# Side-chain changes in a minibinder against a bacterial CBS domain-containing protein

The target is a bacterial CBS domain-containing protein.

Target sequence: MKIKDVMSKKVLSVDPEMSVKEFIRLMEEHHITGAPVTDDKGKLLGVISVADVIKKSNYVNKELAHCEECYEVDPTTGLVEVHKYYTEELFEKQISCLMTKKPIFISPESEIEDAVKIFLETPIHRILIMEGEKVVGIVSTKDILKALQQTCKKGA

Starting binder sequence: MERVFLEELSEEQREALRELNEIKKRVKSPEIKFLIMMMMGSVILGEPLDEAKLFLKVLAENEEYREFEEVIQRVLEVIERFIERN

The two are predicted to dock like this:
């Protein structure tokens, strides 16, 4: 069974200049949690997911990596200094700042087993399907499971 | 740690912070805990929470965070109540 037989051909792409705020709204509207990032010619620049947003903006930022509280007190003045956890700054960032620039992808002629191996060996849940520099589809772990479920019903 | 000028916070802010802190203490995911701390910071600073609320809703649909759906819903309830009162 080939990837082209199970992949979703309707791929919603997003612009690199889109803000995180706009990206989240688009994901909610379409009931998806990630998308390829393409230029105005359709060339793949990267991938972005809601998990990327939290992981790349979280405490891997060195100033906040060891913080267990959301604020600090200036002992001289008694004023609160809240850790500027990226609420406003995060939502205004361009998604190109947070995207994965070298996403994992495979050919539509690849076998399902190739995708299964990637899903087992990496923490990703979606794989882009490419011909040359163009995104032609996307496959999720759920897509694989649905395809296998249909096969199991017929062969079982 | 020194006391802060928390006396300027409204009763609504203090209640939301108390509830968020209780949820935070029980969460084991660094990402979810950090998200809760981010919300607490926004509550203290009086920053808008509409985008954060939407983000939580989308995050709950992400397969990587499915096991935290109940926790995320509890956070959403606190945030929604806070937004409605302000």
């Amino acid at each position: 069974m080939k990837i082209k037989d199970v992949m979703s051909k309707k791929v919603l792409s997003v612009d690199p200049e889109m803000s995180v705020k706009e990206f989240i709204r688009l994901m909610e509207e379409h009931h998806i949690t990630g998308a390829p990032v393409t230029d105005d010619k359709g060339k793949l620049l990267g991938v972005i997911s809601v998990a990327d947003v939290i992981k790349k903006s979280n405490y891997v930022n060195k100033e906040l990596a060891h913080c267990e509280e959301c604020y600090e007190v200036d002992p001289t003045t008694g004023l609160v200094e809240v850790h500027k956890y990226y609420t406003e700054e995060l939502f205004e960032k361009q998604i190109s700042c947070l995207m994965t620039k070298k996403p994992i992808f495979i050919s539509p002629e690849s076998e399902i087993e190739d995708a299964v191996k990637i899903f087992l060996e990496t923490p990703i849940h979606r794989i882009l399907i490419m011909e040359g520099e163009k995104v032609v589809g996307i496959v999720s772990t759920k897509d694989i499971l649905k395809a296998l479920q249909q096969t199991c019903k017929k062969g079982a | 740690m020194e006391r802060v000028f928390l006396e300027e916070l409204s009763e609504e802010q203090r209640e939301a912070l108390r509830e968020l802190n209780e949820i935070k203490k029980r969460v084991k995911s660094p990402e979810i805990k950090f998200l809760i701390m981010m919300m607490m910071g926004s509550v203290i600073l009086g920053e808008p929470l509409d985008e954060a609320k939407l983000f939580l809703k989308v995050l709950a649909e992400n397969e990587e965070y499915r096991e935290f759906e109940e926790v995320i819903q509890r956070v959403l309830e606190v945030i929604e109540r806070f937004i409605e009162r302000n």

All structures and outcomes here are computed predictions, untested by experiment.

## 1. Position 5

F to P at position 5 of the binder: no predicted effect on target binding. Proline rests against target L79 as phenylalanine does, which suggests that this strand position can do without an aromatic ring. The starting design remains the incumbent, the best design so far.

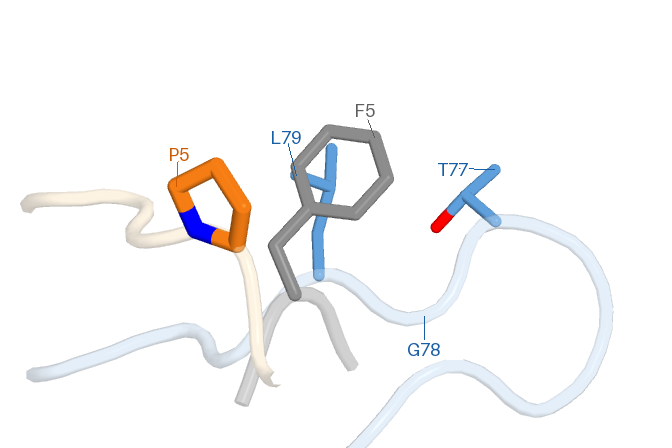
F to P at position 5 beside target T77, G78 and L79, with the old side chain gray, the new one orange and target residues blue. Throughout, dashed lines are the polar contacts of just the one model drawn; only those that persist from model to model count as bonds in the text.

## 2. Positions 6, 42 and 55

Should L to Y at position 6, S to R at position 42 and F to E at position 55 be made, predicted recognition deteriorates sharply. In the incumbent, binder L6 touches target V80, binder S42 hydrogen-bonds to target T87, and binder F55 sits among target I24, V50, V53, I54 and F91. The variant cannot be placed reliably on the target. Burying a charge in that nonpolar patch is a plausible cause, though no change is tested separately.

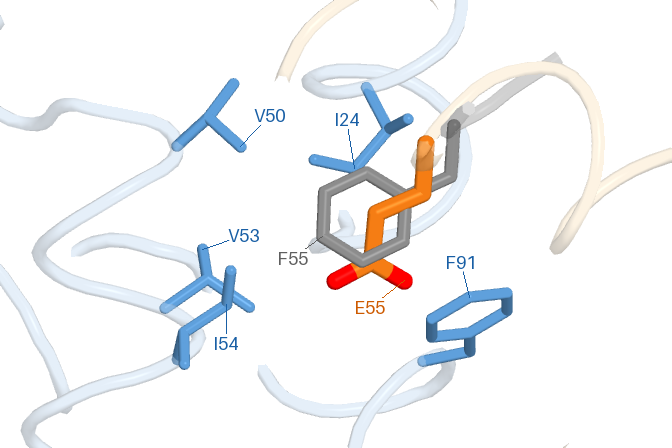
F to E at position 55, with target I24, V50, V53, I54 and F91.

## 3. Positions 24, 31 and 64

Under K to M at position 24, E to L at position 31 and E to A at position 64, modelled binding is severely impaired. No dependable bound arrangement emerges. The incumbent's K24 and E64 form salt bridges with target E69 and K55, respectively, while its E31 lies against target I54 and K55. Nonpolar replacements cannot pair with these charges, which may explain the loss.

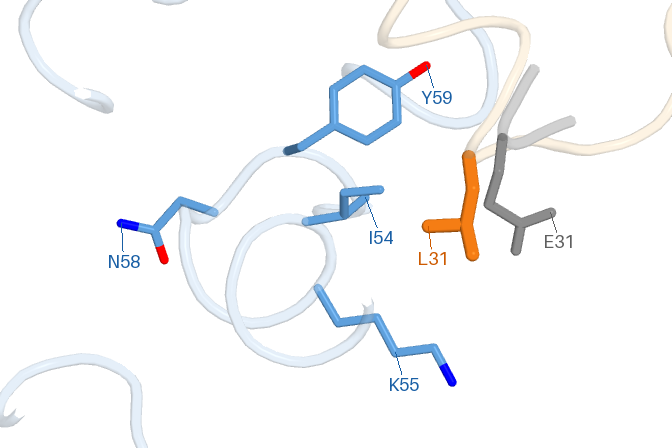
E to L at position 31, with target I54, K55, N58 and Y59.

## 4. Positions 6, 35 and 55

The variant assessed here carries L to G at position 6, L to M at position 35 and F to W at position 55, and its predicted binding is far weaker than the incumbent's. Its placement is uncertain, so only the old contacts offer clues. Glycine removes the side chain that meets target V80, methionine replaces a branched partner of target I54, and tryptophan may be too bulky for the nonpolar patch.

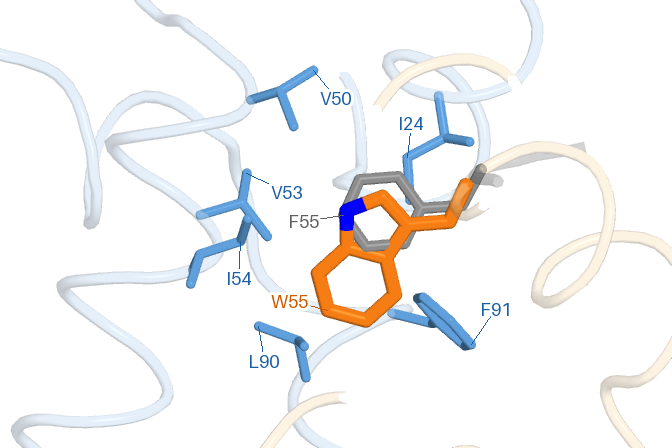
F to W at position 55, with target I24, V50, I54 and F91.

## 5. Position 38

With M to Y at position 38, the binder is expected to bind more avidly. Methionine, on the second helix, lies against target Y86 and T87. Tyrosine keeps target Y86, reaches L90 and F91, and hydrogen-bonds to the backbone of E88. Either the ring's packing or the polar anchor could supply the gain, which comes despite a lost salt bridge between binder E47 and target K84. This variant becomes the incumbent.

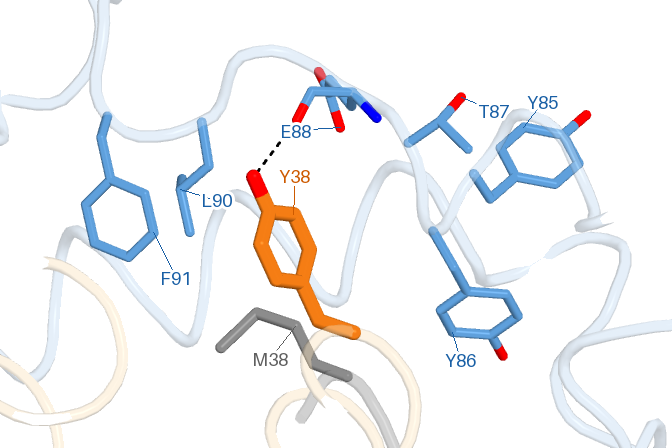
M to Y at position 38, with target Y86, T87, E88, L90 and F91.

## 6. Positions 5, 34 and 59

F to Y at position 5, F to M at position 34 and L to F at position 59: unfavorable for predicted binding. Binder Y5 lets go of target L79, binder M34 trades target Y86 for N58, and binder F59 adds target I54. Binder K24 also loses its polar links to target E68 and E69. The losses seem to outweigh the new packing, but no one change can be blamed.

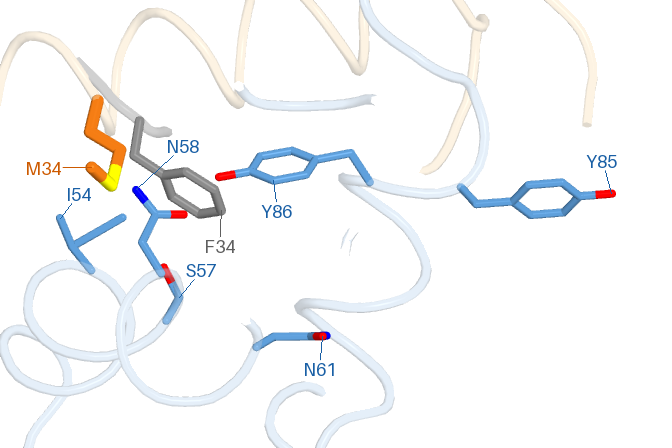
F to M at position 34, with target I54, S57, N58 and Y86.

## 7. Position 37

Should M to N at position 37 be made, recognition is predicted to continue essentially unaltered. On the second helix, asparagine gives up contact with target E68, keeps C70 and Y86, and hydrogen-bonds to the latter. The polar bond may offset the reduced packing. The change is not carried forward here.

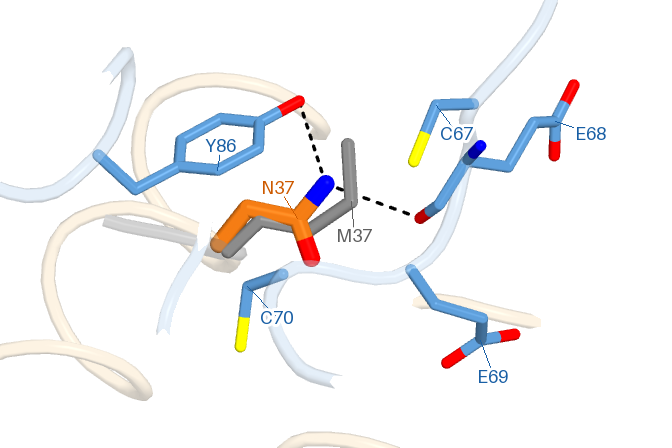
M to N at position 37, with target E68, C70 and Y86.

## 8. Positions 2, 41 and 55

Computed binding under E to G at position 2, G to N at position 41 and F to M at position 55 is impaired. Binder G2 keeps a backbone bond to target V82 but leaves T87, while binder N41 gains a bond to the backbone of target H83. Binder M55 misses target V53, and binder Y38 loses its bond to target E88. These last two losses may matter most, though neither is isolated.

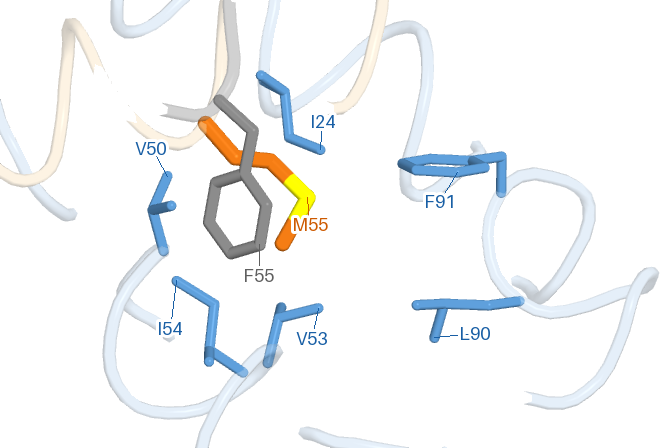
F to M at position 55, with target I24, V50, V53, I54 and F91.

## 9. Positions 41, 59 and 62

This variant combines G to A at position 41, L to Y at position 59 and N to D at position 62, and its modelled binding is weaker than the incumbent's. Binder A41 gains target Y86, and binder Y59 adds target A51 and I54. However, binder D62 loses the hydrogen bond to target T33, perhaps because aspartate lacks the amide donor, and binder Y38 parts from target L90. Added packing alone does not ensure a gain.

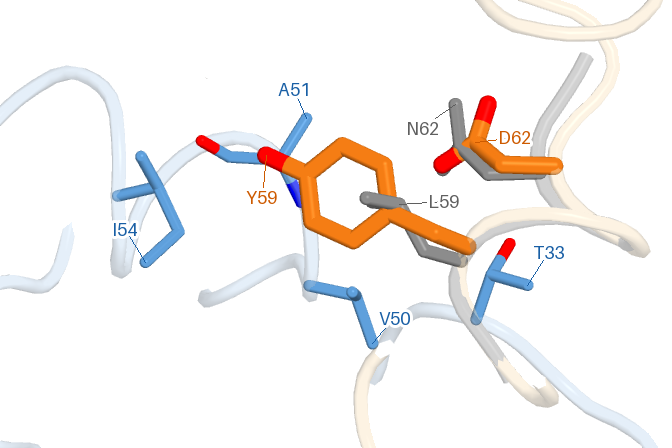
N to D at position 62 and L to Y at position 59, with target T33, V50, A51 and I54.

## 10. Position 5

With F to L at position 5, the binder is expected to bind much as before. Leucine preserves the contact with target L79, as proline does, so modest nonpolar surface appears sufficient. The incumbent keeps phenylalanine.

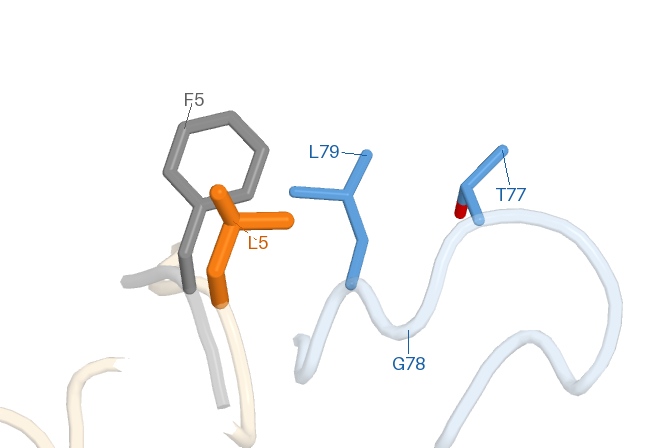
F to L at position 5, with target T77, G78 and L79.

## 11. Position 51

E to S at position 51: no appreciable effect on predicted binding. Glutamate, on the third helix, touches target K21 and F91, whereas the shorter serine reaches only F91. Both the charge and the lysine contact seem dispensable. The incumbent stands.

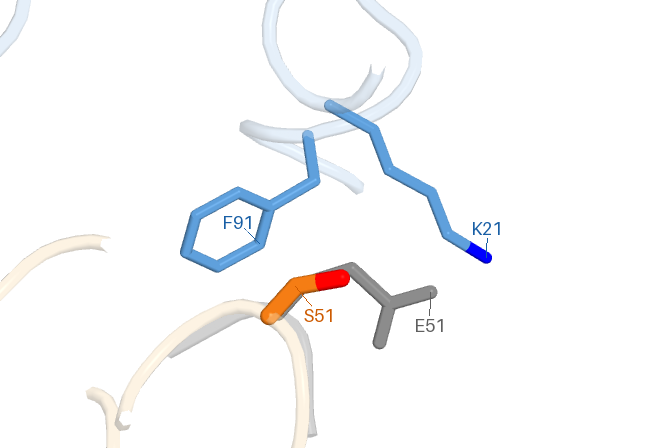
E to S at position 51, with target K21 and F91.

## 12. Position 51

Should E to N at position 51 be made, modelled recognition stays about level. Asparagine touches both target K21 and F91, again suggesting that a neutral polar residue serves as well as an acid. Glutamate is retained.

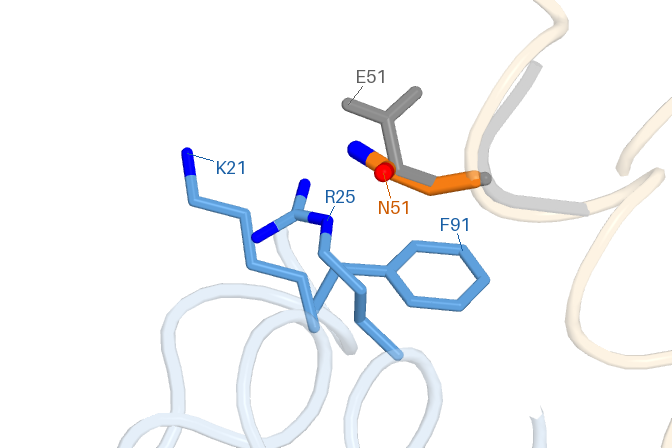
E to N at position 51, with target K21, R25 and F91.

## 13. Position 2

Predicted binding under E to D at position 2 is preserved. The shorter loop residue leaves target T87 and lies near the like charge of target E81, at no evident cost. Its backbone hydrogen bond to target V82 survives and may matter more than the side chain. The incumbent is unchanged.

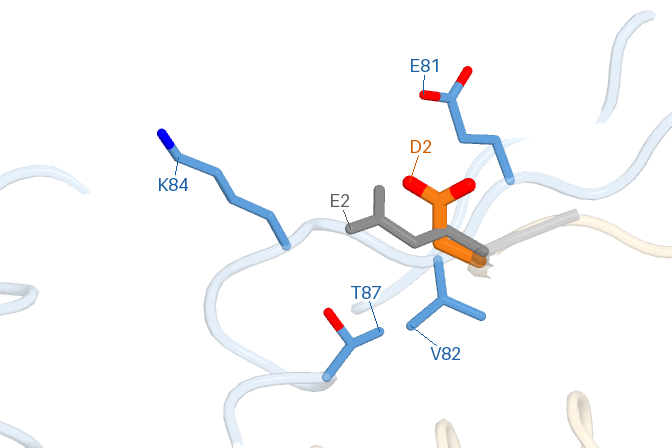
E to D at position 2, with target E81, V82, K84 and T87.

## 14. Position 51

The variant in question has E to W at position 51, and its computed binding is weaker than the incumbent's. Tryptophan keeps target K21 and F91 and adds R25, but binder Y38 loses target L90 and binder A52 loses target F91. Since serine and asparagine are tolerated, bulk that disturbs neighboring contacts is a likelier cause than the missing charge.

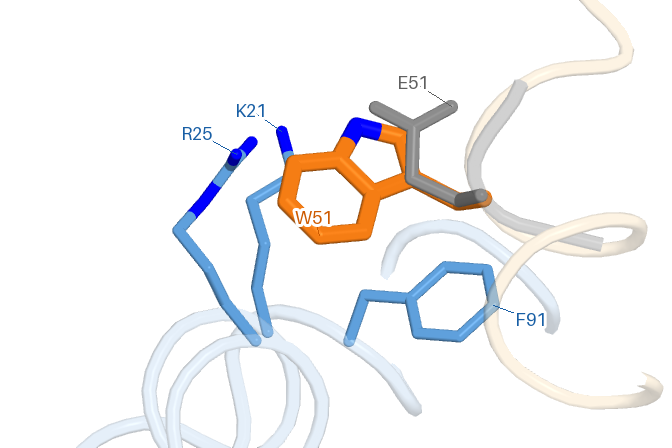
E to W at position 51, with target K21, R25 and F91.

## 15. Positions 44, 55 and 64

With I to N at position 44, F to M at position 55 and E to W at position 64, the binder is expected to bind far less avidly. Polar binder N44 keeps target V82 but loses Y71 and V80, and binder M55 again misses target V53. Binder W64 exchanges the salt bridge to target K55 for contact with P123 and a hydrogen bond to H125. The damage may be cumulative, with nonpolar packing and charge pairing eroded together.

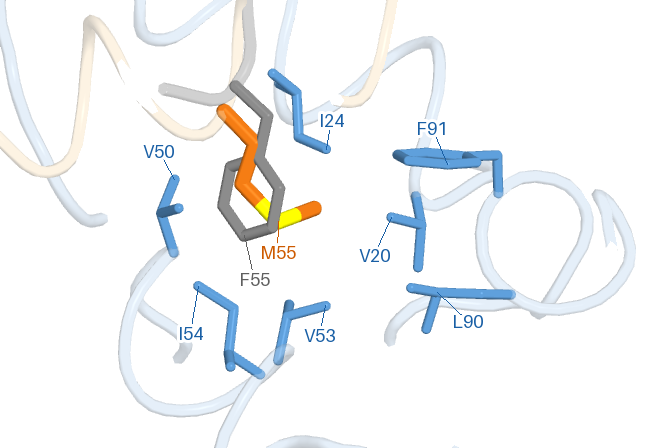
F to M at position 55, with target I24, V50, V53, I54 and F91.

## 16. Position 38

Y to K at position 38: neutral for predicted binding. Lysine sheds the packing against target Y86, L90 and F91 yet keeps the hydrogen bond to the E88 backbone. This suggests that tyrosine's advantage over methionine owes more to a far-reaching hydrogen-bond donor than to the ring. Tyrosine stays in the incumbent.

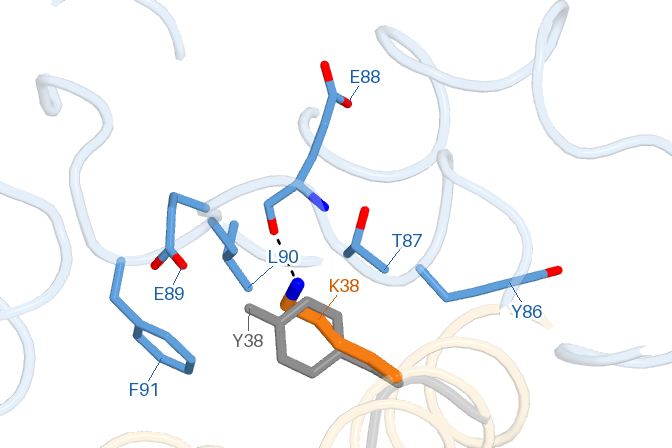
Y to K at position 38, with target Y86, E88, L90 and F91.

## 17. Positions 37, 48 and 61

Should M to N at position 37, P to N at position 48 and E to R at position 61 be made, recognition is predicted to improve. Binder N37 trades packing for a hydrogen bond to the backbone of target E68. In a loop where proline makes no lasting contact, binder N48 bonds to the backbone of target T87 and touches F91. On the third helix, where glutamate only grazes target H31 and T33, binder R61 forms a salt bridge with target E28.

The change at position 37 is neutral alone, so the gain probably involves one or both of the others. This variant becomes the incumbent.

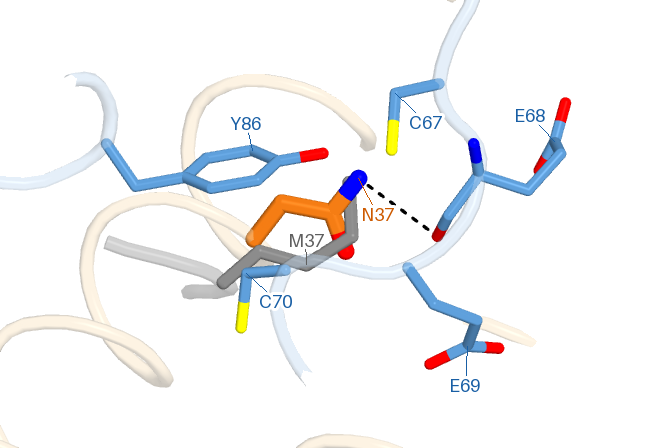
M to N at position 37, with target C67, E68, E69, C70 and Y86.

## The resulting design

The best design overall is variant 17, which is predicted to bind better than the start. It carries M to N at position 37, M to Y at position 38, P to N at position 48 and E to R at position 61.

Final binder sequence: MERVFLEELSEEQREALRELNEIKKRVKSPEIKFLINYMMGSVILGENLDEAKLFLKVLARNEEYREFEEVIQRVLEVIERFIERN

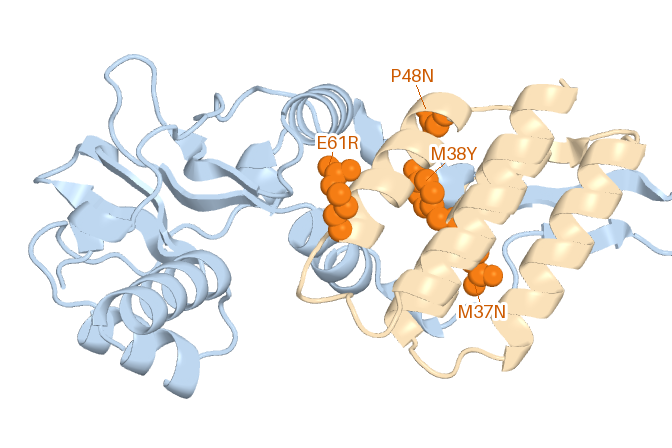
The final complex, with the target pale blue, the binder pale orange and side chains that differ from the start as orange spheres.

## What the target wants from a binder

The predictions favor a nonpolar core, with binder F55 in the patch formed by target I24, V53, I54 and F91, and binder I44 against target Y71 and V82. Around it, they favor keeping binder K24, N62 and E64 paired with target E69, T33 and K55, respectively. Every variant that replaces one of these binder residues fares worse, although each carries other changes too.

The predicted gains accompany new polar bonds. Binder position 38 suits a long hydrogen-bond donor, tyrosine or lysine, that reaches the target backbone at E88, or at T87 in the final design. Asparagines at binder positions 37 and 48 and an arginine at 61, facing target E28, are favored as a set.

Binder position 5 accepts proline or leucine, position 2 either acid, and position 51 a small polar residue, all without benefit. The predictions argue against tryptophan at 51 and, less certainly, against a charge or a change of size at 55. They also discourage adding packing at the expense of established hydrogen bonds and salt bridges.